Q: What is the target, and where does the binder sit?

A: It is a putative amino acid metabolism protein from Carnobacteriaceae, possibly just one domain. A nanobody sits across a largely helical surface and the neighbouring strands and loops.

Q: Here is the target sequence: MALLQKDHLDGANDWYRMNPSAKKYALRDNGFEETKNGNFQFSRDLEIGKPTSPKLKITISSDLKSLKMSAVTANGLRSVNLYKNDKTAEAREKAEYLLSDFVESNIVEKAND

And the starting nanobody, our first reference: QVQLVESGGGLVRTGGSLRLSCAASGSVSDVLSFKWYRQAPGLQREWIATIGRSGRVVYASSVEGRFTGSRENEETVYLYLNNLEPEDTAVYYCEVFILQEMKRYWGQGTQVTVSS

Computed backbone of the complex, before any changes:
């Protein structure tokens, strides 16, 4: 899985990159867990109580300089475009809240041109 | 499920100081970070500080150096407002996001009014 200098969710207009001031404690305070390789992963169902809920997945490199983000199906096997239609409107709203919270914790910053 | 109550707002002169409090109740063990926002009349709600579980604080640039956040315990955070100016007049809100519920919780807000 290639980690990138910036990334976005499929269909989203907003792109994100790592905040230069990002700290490991902020990742832990926001639901990221450290992997055996020293990377950090976030993985959560966006629609609580729904077995078909998309998941938001974010991986951040151990040096906190690169990331990958995606919305995936409940089983994690396929990408989901949260912006394609209204069937994913709740999941889209939750993903946007989470990304804004990560901006407000200096984990990521918007990287729009 | 979490309930939040802000307090400590009031009327203060330019240059004055206030301490705001935010107290959480309910499922407080699920709270990781507290966030402070403010909203002045006619403006969008503005993020001002995030206080992590460890007590470390991230500030918006607009308030860094004048405002200080702190965390008393899992349930209570403070925001110290120093060198207040009339443009700091706003309703101040605290907020938590509970990952297990995927839900944001807000307090009612506390009014801060800074007179010249």
């Amino acid at each position: 899985m290639a980690l990138l200098q910036k990334d976005h969710l499929d269909g989203a207009n907003d792109w994100y990159r790592m905040n230069p001031s990002a700290k490991k404690y902020a990742l832990r305070d926001n639901g990221f867990e450290e992997t055996k390789n020293g990377n950090f992963q976030f993985s959560r169902d966006l629609e609580i109580g729904k077995p078909t809920s998309p998941k938001l997945k974010i991986t951040i490199s151990s040096d906190l300089k690169s990331l990958k983000m995606s919305a995936v199906t409940a089983n994690g096997l396929r990408s989901v475009n949260l912006y394609k239609n209204d069937k994913t409107a709740e999941a889209r709203e939750k993903a946007e809240y989470l990304l804004s919270d990560f901006v407000e914790s200096n984990i990521v910053e918007k990287a729009n041109d | 499920q979490v309930q939040l109550v802000e307090s400590g707002g009031g009327l203060v002169r330019t240059g004055g100081s206030l301490r705001l409090s935010c107290a959480a109740s309910g499922s407080v063990s699920d709270v990781l970070s507290f966030k402070w926002y403010r909203q002045a009349p006619g403006l969008q709600r503005e993020w001002i500080a995030t206080i992590g579980r460890s007590g470390r604080v991230v500030y918006a640039s607009s308030v860094e150096g004048r405002f200080t956040g702190s965390r008393e315990n899992e349930e209570t955070v403070y925001l110290y407002l120093n060198n207040l100016e009339p443009e700091d007049t706003a309703v101040y809100y605290c907020e938590v996001f509970i990952l297990q519920e995927m839900k944001r919780y807000w307090g009612q807000g506390t009014q801060v009014t800074v007179s010249s």

What does the site offer?

A: The target's helices present acidic Asp29, Asp101 and Glu104, polar Asn30 and Ser105, and greasier Tyr25, Tyr97 and Leu98. Phe42 and Arg44 lie on strands, and Ile48 in a loop. Numbering is sequential along each chain, without an antibody scheme. All structures and binding effects here are computed rather than measured, and may be mistaken.

Q: Should I expect K35S, G52K and R56I to boost binding?

A: No, expect a large decline, with no reliable pose. In the reference, binder Lys35 in CDR1 forms salt bridges with target Asp101 and Glu104, which a short, neutral serine cannot do. In CDR2, Gly52 grazes target Asp29 and Arg56 rests on target Tyr25. Losing the bridges is a plausible cause, though no change is tested alone.

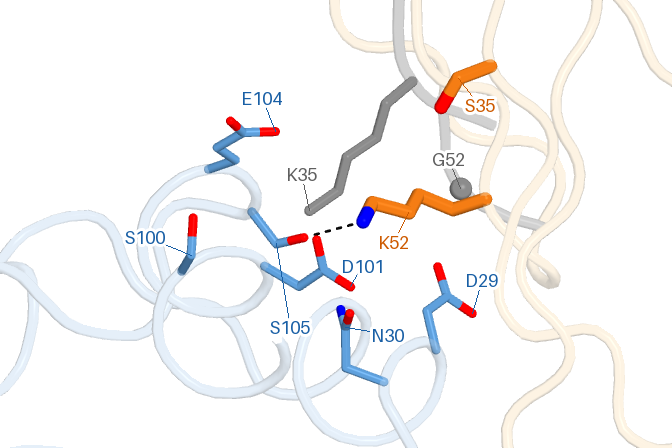
K35S and G52K near target Asp29, Asp101 and Glu104, with old side chains gray, new ones orange and target residues blue. Dashes in these pictures mark polar contacts in a single prediction; the description keeps to bonds found in a majority of the models.

Q: Could L32P, E95D, L99I and M102G weaken the interaction?

A: Yes, they likely weaken it greatly, leaving the placement uncertain. Binder Met102 in CDR3 normally nestles among target Arg44, Leu46, Ile48, Lys94 and Leu98, and glycine has no side chain to fill that space. The other changes alter binder Leu32 against target Asp29, Leu99 against target Phe42, and Glu95 near the like-charged target Asp101.

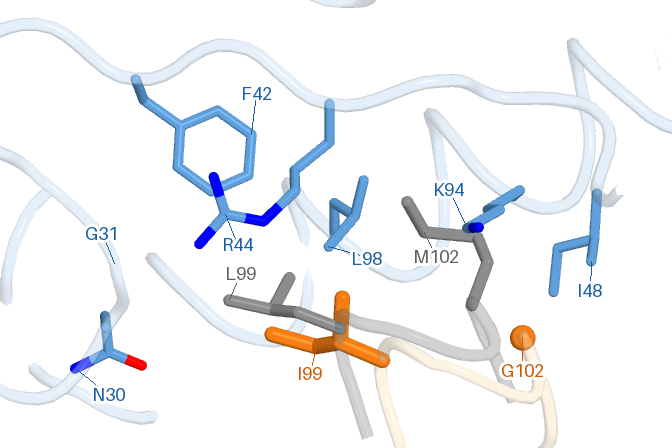
M102G and L99I beside target Phe42, Arg44, Ile48, Lys94 and Leu98.

Q: Would T50N, R56H, F97D and L99P hurt how this binder sticks?

A: Yes, they are predicted to hurt badly, and no dependable pose emerges. Binder Phe97 and Leu99 cover target Leu98 and Phe42, so aspartate and proline may spoil a hydrophobic patch. Binder Thr50's hydrogen bond to the target's Glu104 backbone and Arg56's contact with target Tyr25 are also at stake.

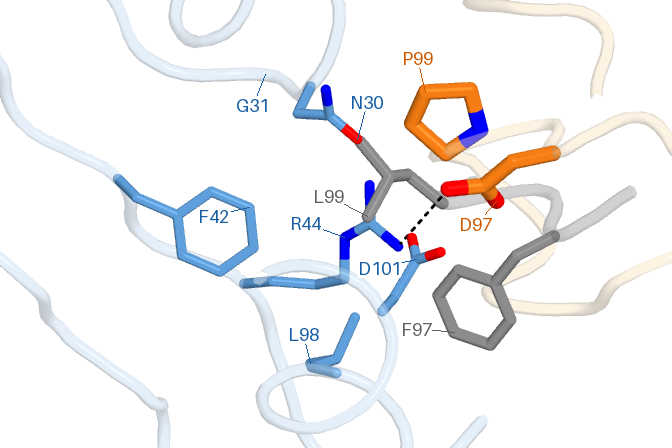
L99P and F97D near target Phe42, Arg44, Leu98 and Asp101.

Q: Do L32N, S33N and Q100E weaken or strengthen the grip?

A: They are predicted to strengthen it, and this design becomes the reference. Binder Asn32 lies against target Asp29 as leucine did, while Asn33 hydrogen-bonds to target Asn30, which serine only brushed. In CDR3, Glu100 forms a salt bridge with target Arg44, where glutamine merely grazed target Ile48. These polar pairings probably outweigh binder Lys35's lost bond to the target's Asp101 backbone.

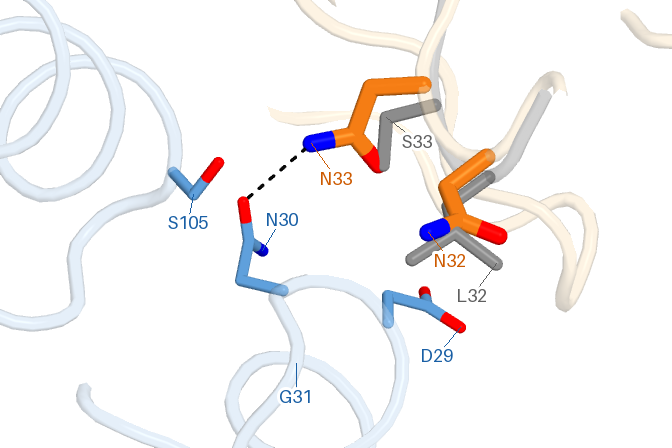
L32N and S33N beside target Asp29, Asn30 and Ser105.

Q: Should I expect D30G, R53K, R56G and V58T to boost binding?

A: Yes, a boost is likely, and all four carry forward. Binder Thr58 keeps valine's packing on target Ser105 and Asn106, and its hydroxyl allows a hydrogen bond to the target's Glu104 backbone. Gly56 gives up most of arginine's contact with target Tyr25, which binder Ser54 takes over. Binder Lys53 and Ser54 gain backbone hydrogen bonds with target Asp29, and Lys35 bonds to target Tyr97. CDR2 seems to settle better, although binder Tyr37 and Thr50 lose their bonds to target Glu104. Binder position 30 makes no steady contact either way.

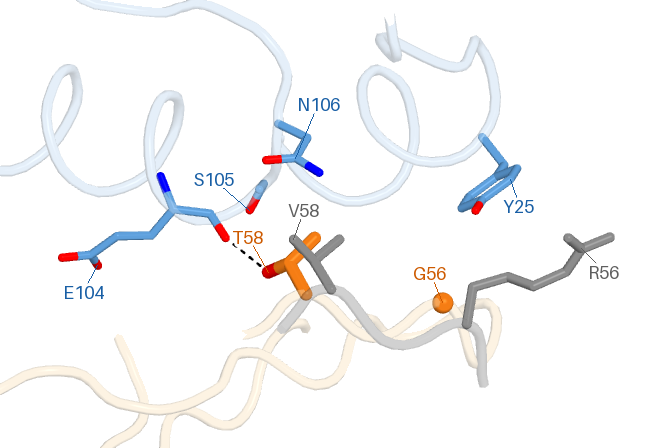
V58T and R56G near target Tyr25, Glu104, Ser105 and Asn106.

Q: Could K35T, E95L, F97M and E100P weaken the interaction?

A: Yes, a severe weakening is predicted, without a trustworthy pose. Threonine cannot reproduce binder Lys35's salt bridges, nor leucine the hydrogen bond that binder Glu95 now makes to target Tyr97. Methionine replaces the ring lying on target Tyr97 and Leu98, and proline constrains CDR3. Any of these could contribute.

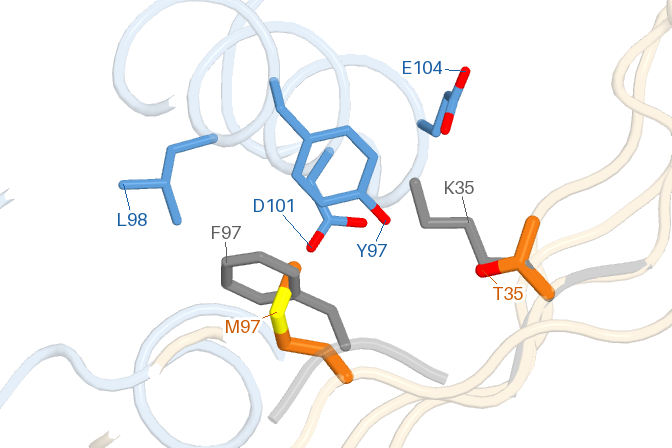
K35T and F97M, laid onto the earlier design's pose, near target Tyr97, Leu98, Asp101 and Glu104.

Q: Would G52H, F97V, L99G and R104W hurt how it sticks?

A: Yes, they are predicted to hurt a great deal. Binder His52 reaches target Tyr25, Ala26, Asp29 and Ser105, and Trp104 lies on target Tyr97 as arginine did. But the smaller Val97 and Gly99 lose their hold on target Tyr97, Leu98, Phe42 and Arg44, and binder Asn32 and Lys53 stop bonding to target Asp29. The added contacts apparently cannot compensate.

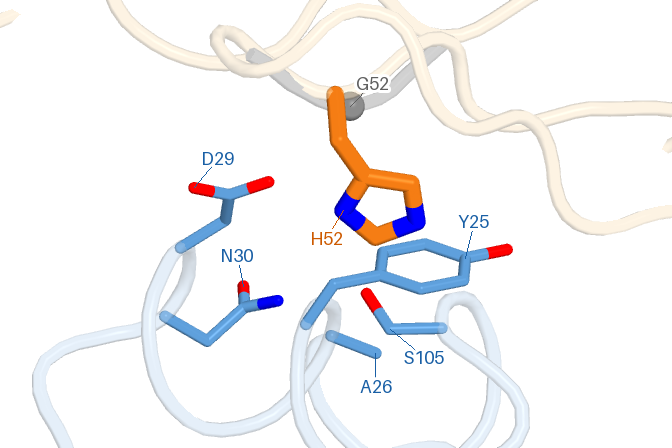
G52H among target Tyr25, Ala26, Asp29 and Ser105.

Q: Do E95L and L99R weaken or strengthen the grip?

A: They weaken it in the prediction. Binder Arg99 gains a salt bridge with target Asp101 and a hydrogen bond to target Asn30, but abandons leucine's packing on target Phe42. Binder Leu95 loses glutamate's bond to target Tyr97, and Lys35's bond there goes too. An extra salt bridge evidently does not guarantee a better design.

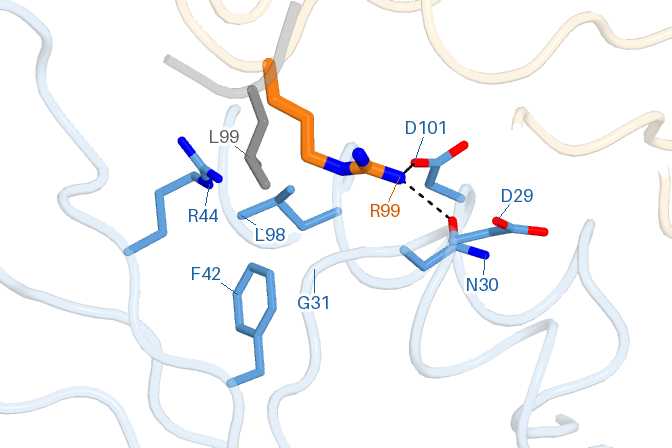
L99R near target Asn30, Phe42, Arg44 and Asp101.

Q: Should I expect N32P and L99Y to boost binding?

A: No, expect a decline. Proline lacks a hydrogen-bond donor, and binder Asn32's bond to the target's Asp29 backbone disappears. Binder Tyr99 packs against target Arg44 and Leu98 but, like arginine, leaves Phe42. Leucine may simply fit that spot better, though neither change is isolated.

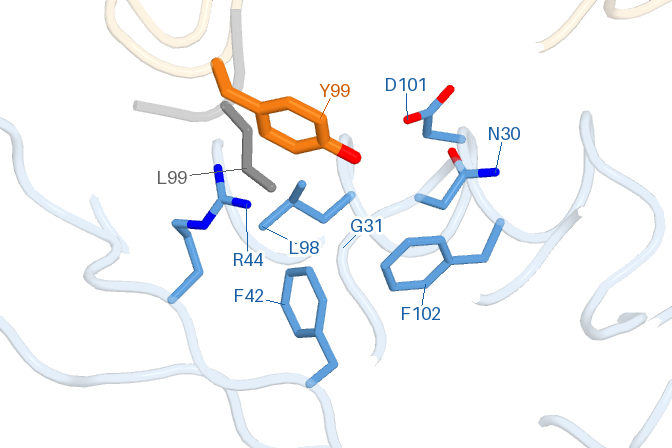
L99Y near target Phe42, Arg44 and Leu98.

Q: Could G52A, E101T and R104Q weaken the interaction?

A: Yes, they likely weaken it. Binder Thr101 still only skims target Ile48, and Gln104 keeps arginine's contact with target Tyr97. Binder Ala52 presses on target Asp29, while Lys53 loses its bond there and Ser54 leaves target Tyr25. Even a methyl group in place of Gly52 may nudge CDR2 out of position.

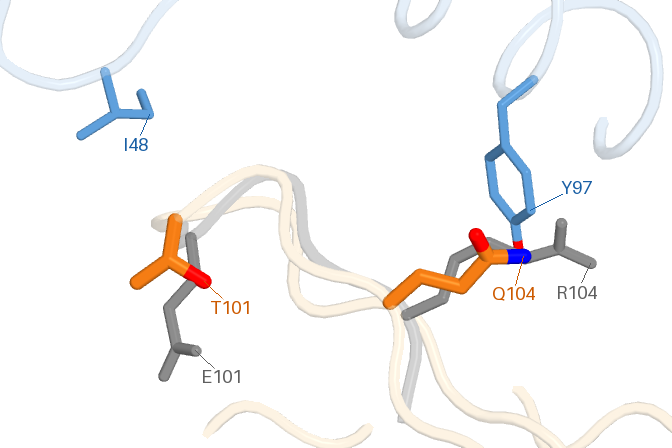
R104Q and E101T near target Ile48 and Tyr97.

Q: Would T58S and R104Y hurt how it sticks?

A: Yes, they are predicted to hurt. Binder Ser58, lacking threonine's methyl, bonds to the target's backbone at Ser105 instead of Glu104, while Tyr104 preserves the packing on target Tyr97. Binder Tyr37 and Thr50 regain bonds to target Glu104, but Lys35 loses target Tyr97, Lys53 loses Asp29 and Ser54 loses Tyr25. The interface seems to slip toward its earlier arrangement.

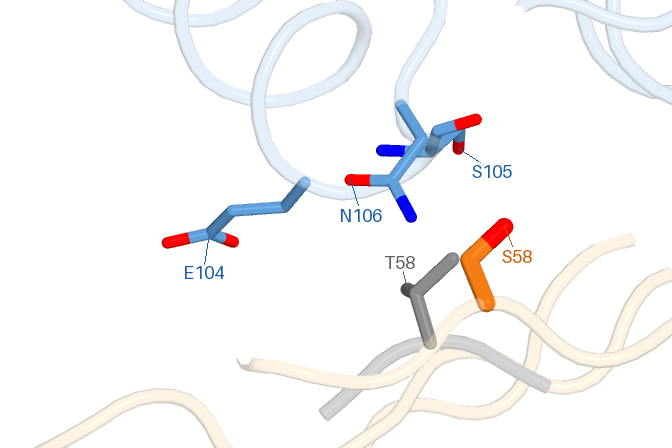
T58S beside target Glu104, Ser105 and Asn106.

Q: Do G52T, K53R, F97Y and R104K weaken or strengthen the grip?

A: They are predicted to weaken it sharply. Binder Thr52 gains a hydrogen bond to target Asp29, but Arg53 loses the one lysine had. Tyrosine at binder position 97 lets go of target Leu98. Binder Lys104 bonds to target Tyr97, while Lys35 and Glu95 cease to. The new bonds seem a poor trade for the old.

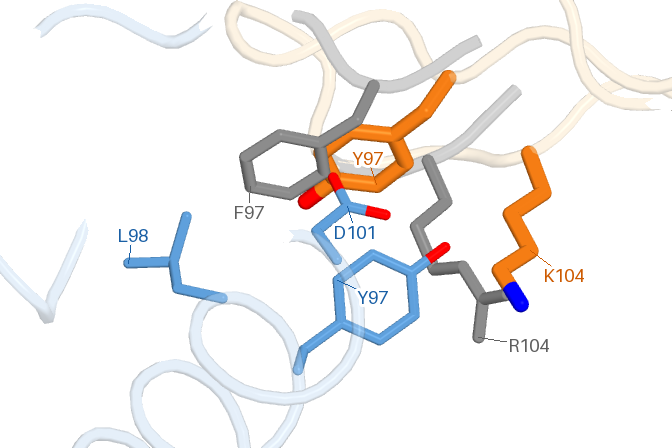
F97Y and R104K near target Tyr97, Leu98 and Asp101.

Q: Should I expect N32S and F34M to boost binding?

A: Yes, a boost is likely, and this design is the new reference. Binder Ser32 keeps asparagine's bond to the target's Asp29 backbone, and neither phenylalanine nor methionine at binder position 34 steadily touches the target. Binder Asn33 gains a bond to target Ser105, so the benefit may come indirectly through CDR1's shape.

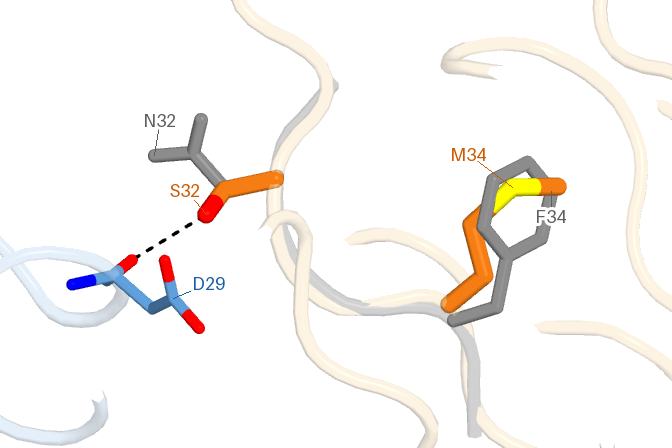
N32S and F34M with target Asp29.

Q: Could S32N, T50I, G56D and R104G weaken the interaction?

A: Yes, they likely weaken it greatly. Binder Asn32 retains the bond to target Asp29, but Asn33 loses target Ser105. Binder Gly104 gives up arginine's packing on target Tyr97. Binder Ile50, like threonine, only grazes the target, and Asp56 packs on target Tyr25, bringing negative charge toward an already acidic region. The cost may be shared.

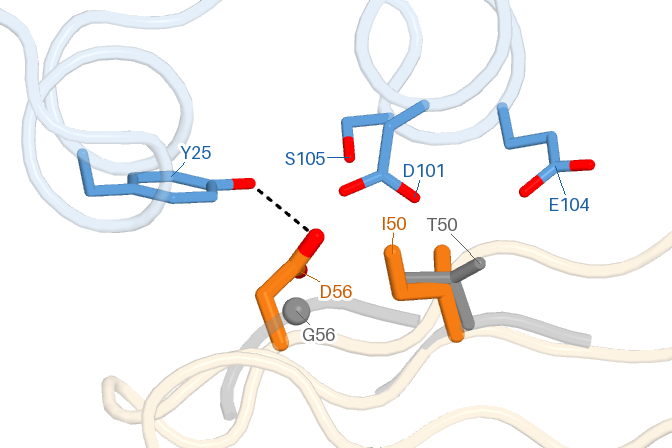
T50I and G56D near target Tyr25, Asp101, Glu104 and Ser105.

Q: Would G56V, E95M, E100W and M102L hurt how it sticks?

A: Yes, a large loss is predicted. Binder Trp100 forfeits the salt bridge with target Arg44, and Met95 the bond to target Tyr97. Binder Val56 meets target Tyr25, while Ser54 loses that contact and its backbone bond with target Asp29. Binder Leu102 keeps most of methionine's contacts, so it seems a less likely cause.

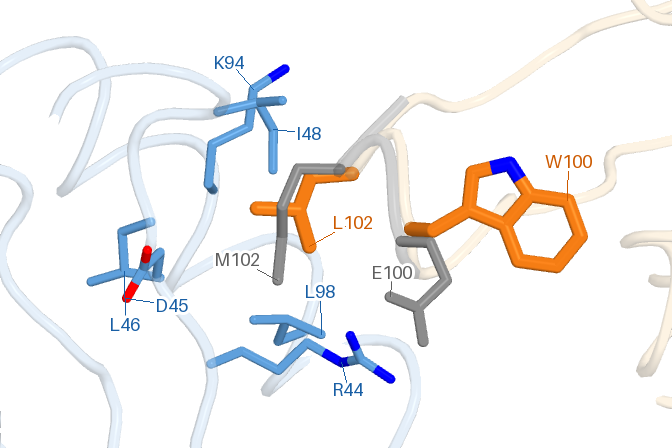
M102L and E100W near target Arg44, Leu46, Ile48, Lys94 and Leu98.

Q: Do E101T, K103E and R104Q weaken or strengthen the grip?

A: Neither; the predicted grip is essentially unchanged, and the reference stays. Binder position 101 still skims target Ile48, position 103 makes no steady contact, and Gln104 loosens on target Tyr97. Binder Asn33 and Lys53 each lose a bond without evident cost. This tolerance points to G52A in the earlier decline with E101T and R104Q, although the backgrounds differ.

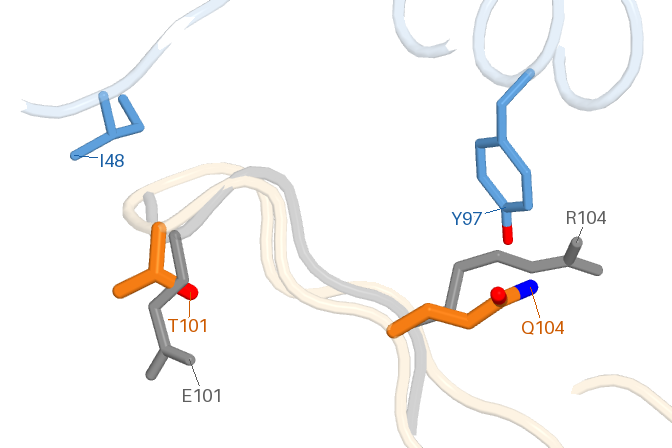
R104Q and E101T with target Ile48 and Tyr97.

Q: Should I expect N33Q, S54F, T58K and E100N to boost binding?

A: No, expect a steep decline and no reliable pose. In the reference, binder Asn33, Ser54 and Thr58 hydrogen-bond to target Asn30, Asp29 and Glu104 respectively, and larger side chains may not fit there. Neutral asparagine also cannot replace binder Glu100's salt bridge with target Arg44.

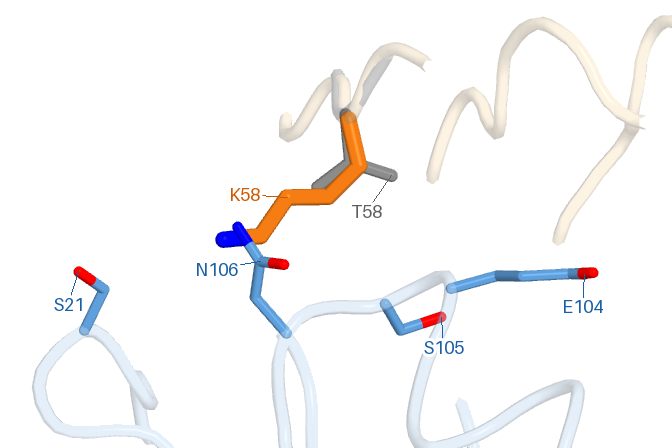
T58K, laid onto the earlier design's pose, near target Glu104, Ser105 and Asn106.

Q: Could S32L, G56Y, T58N and E100A weaken the interaction?

A: Yes, they likely weaken it. Binder Tyr56 reaches much further than glycine, packing on target Tyr25 and bonding to Asn30 and Ser105. Binder Asn58 keeps the bond to target Glu104 and adds one to Asn106. However, binder Leu32 loses the hydrogen bond to target Asp29 and Ala100 the bridge to target Arg44, which may outweigh those gains.

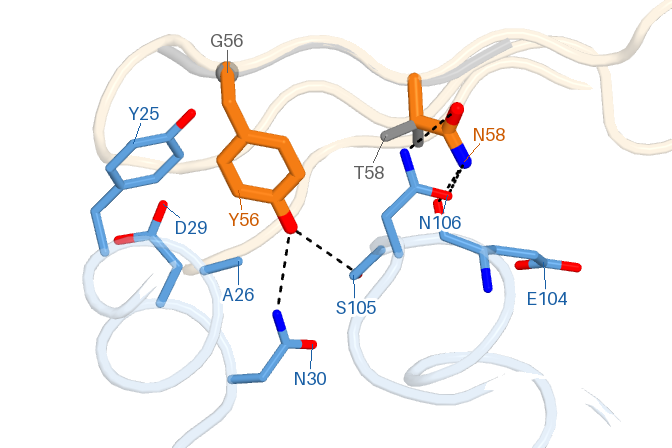
T58N and G56Y near target Tyr25, Asn30, Glu104, Ser105 and Asn106.

Q: Which design is best overall?

A: The reference that adds N32S and F34M, with a confidently modelled interface and far better predicted binding than the start. Altogether it carries D30G, L32S, S33N, F34M, R53K, R56G, V58T and Q100E.

Its sequence is: QVQLVESGGGLVRTGGSLRLSCAASGSVSGVSNMKWYRQAPGLQREWIATIGKSGGVTYASSVEGRFTGSRENEETVYLYLNNLEPEDTAVYYCEVFILEEMKRYWGQGTQVTVSS

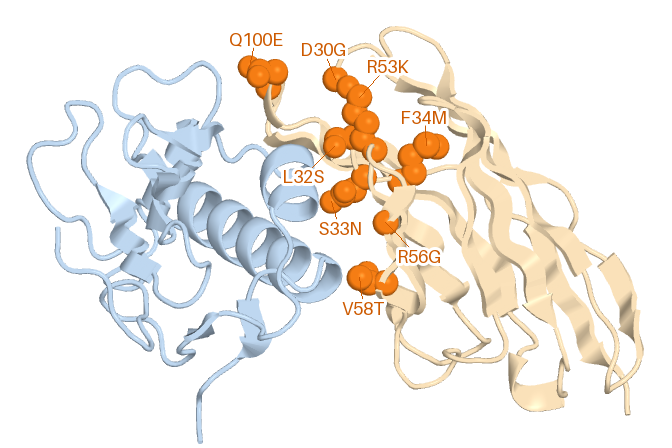
The final complex, with the target pale blue, the binder pale orange and side chains that differ from the start as orange spheres.

Q: What does this target want from a binder?

A: The predictions favor hydrophobic CDR3 side chains: Phe97 on target Tyr97 and Leu98, Leu99 on target Phe42, and Met102 among target Arg44, Ile48, Lys94 and Leu98. They favor matched charges, with binder Lys35 facing target Asp101 and Glu104, and binder Glu100 facing target Arg44. Binder Glu95 adds a bond to target Tyr97. Small polar residues suit the rest: binder Ser32 and Ser54 at target Asp29, Asn33 at target Asn30 and Ser105, and Thr58 at the target's Glu104 backbone.

They disfavor stripping the hydrophobic side chains, removing the paired charges, or enlarging binder Gly52 and Gly56, even where that adds contacts. Binder positions 101 and 103 look more forgiving. Because the changes come in groups, each preference remains an inference.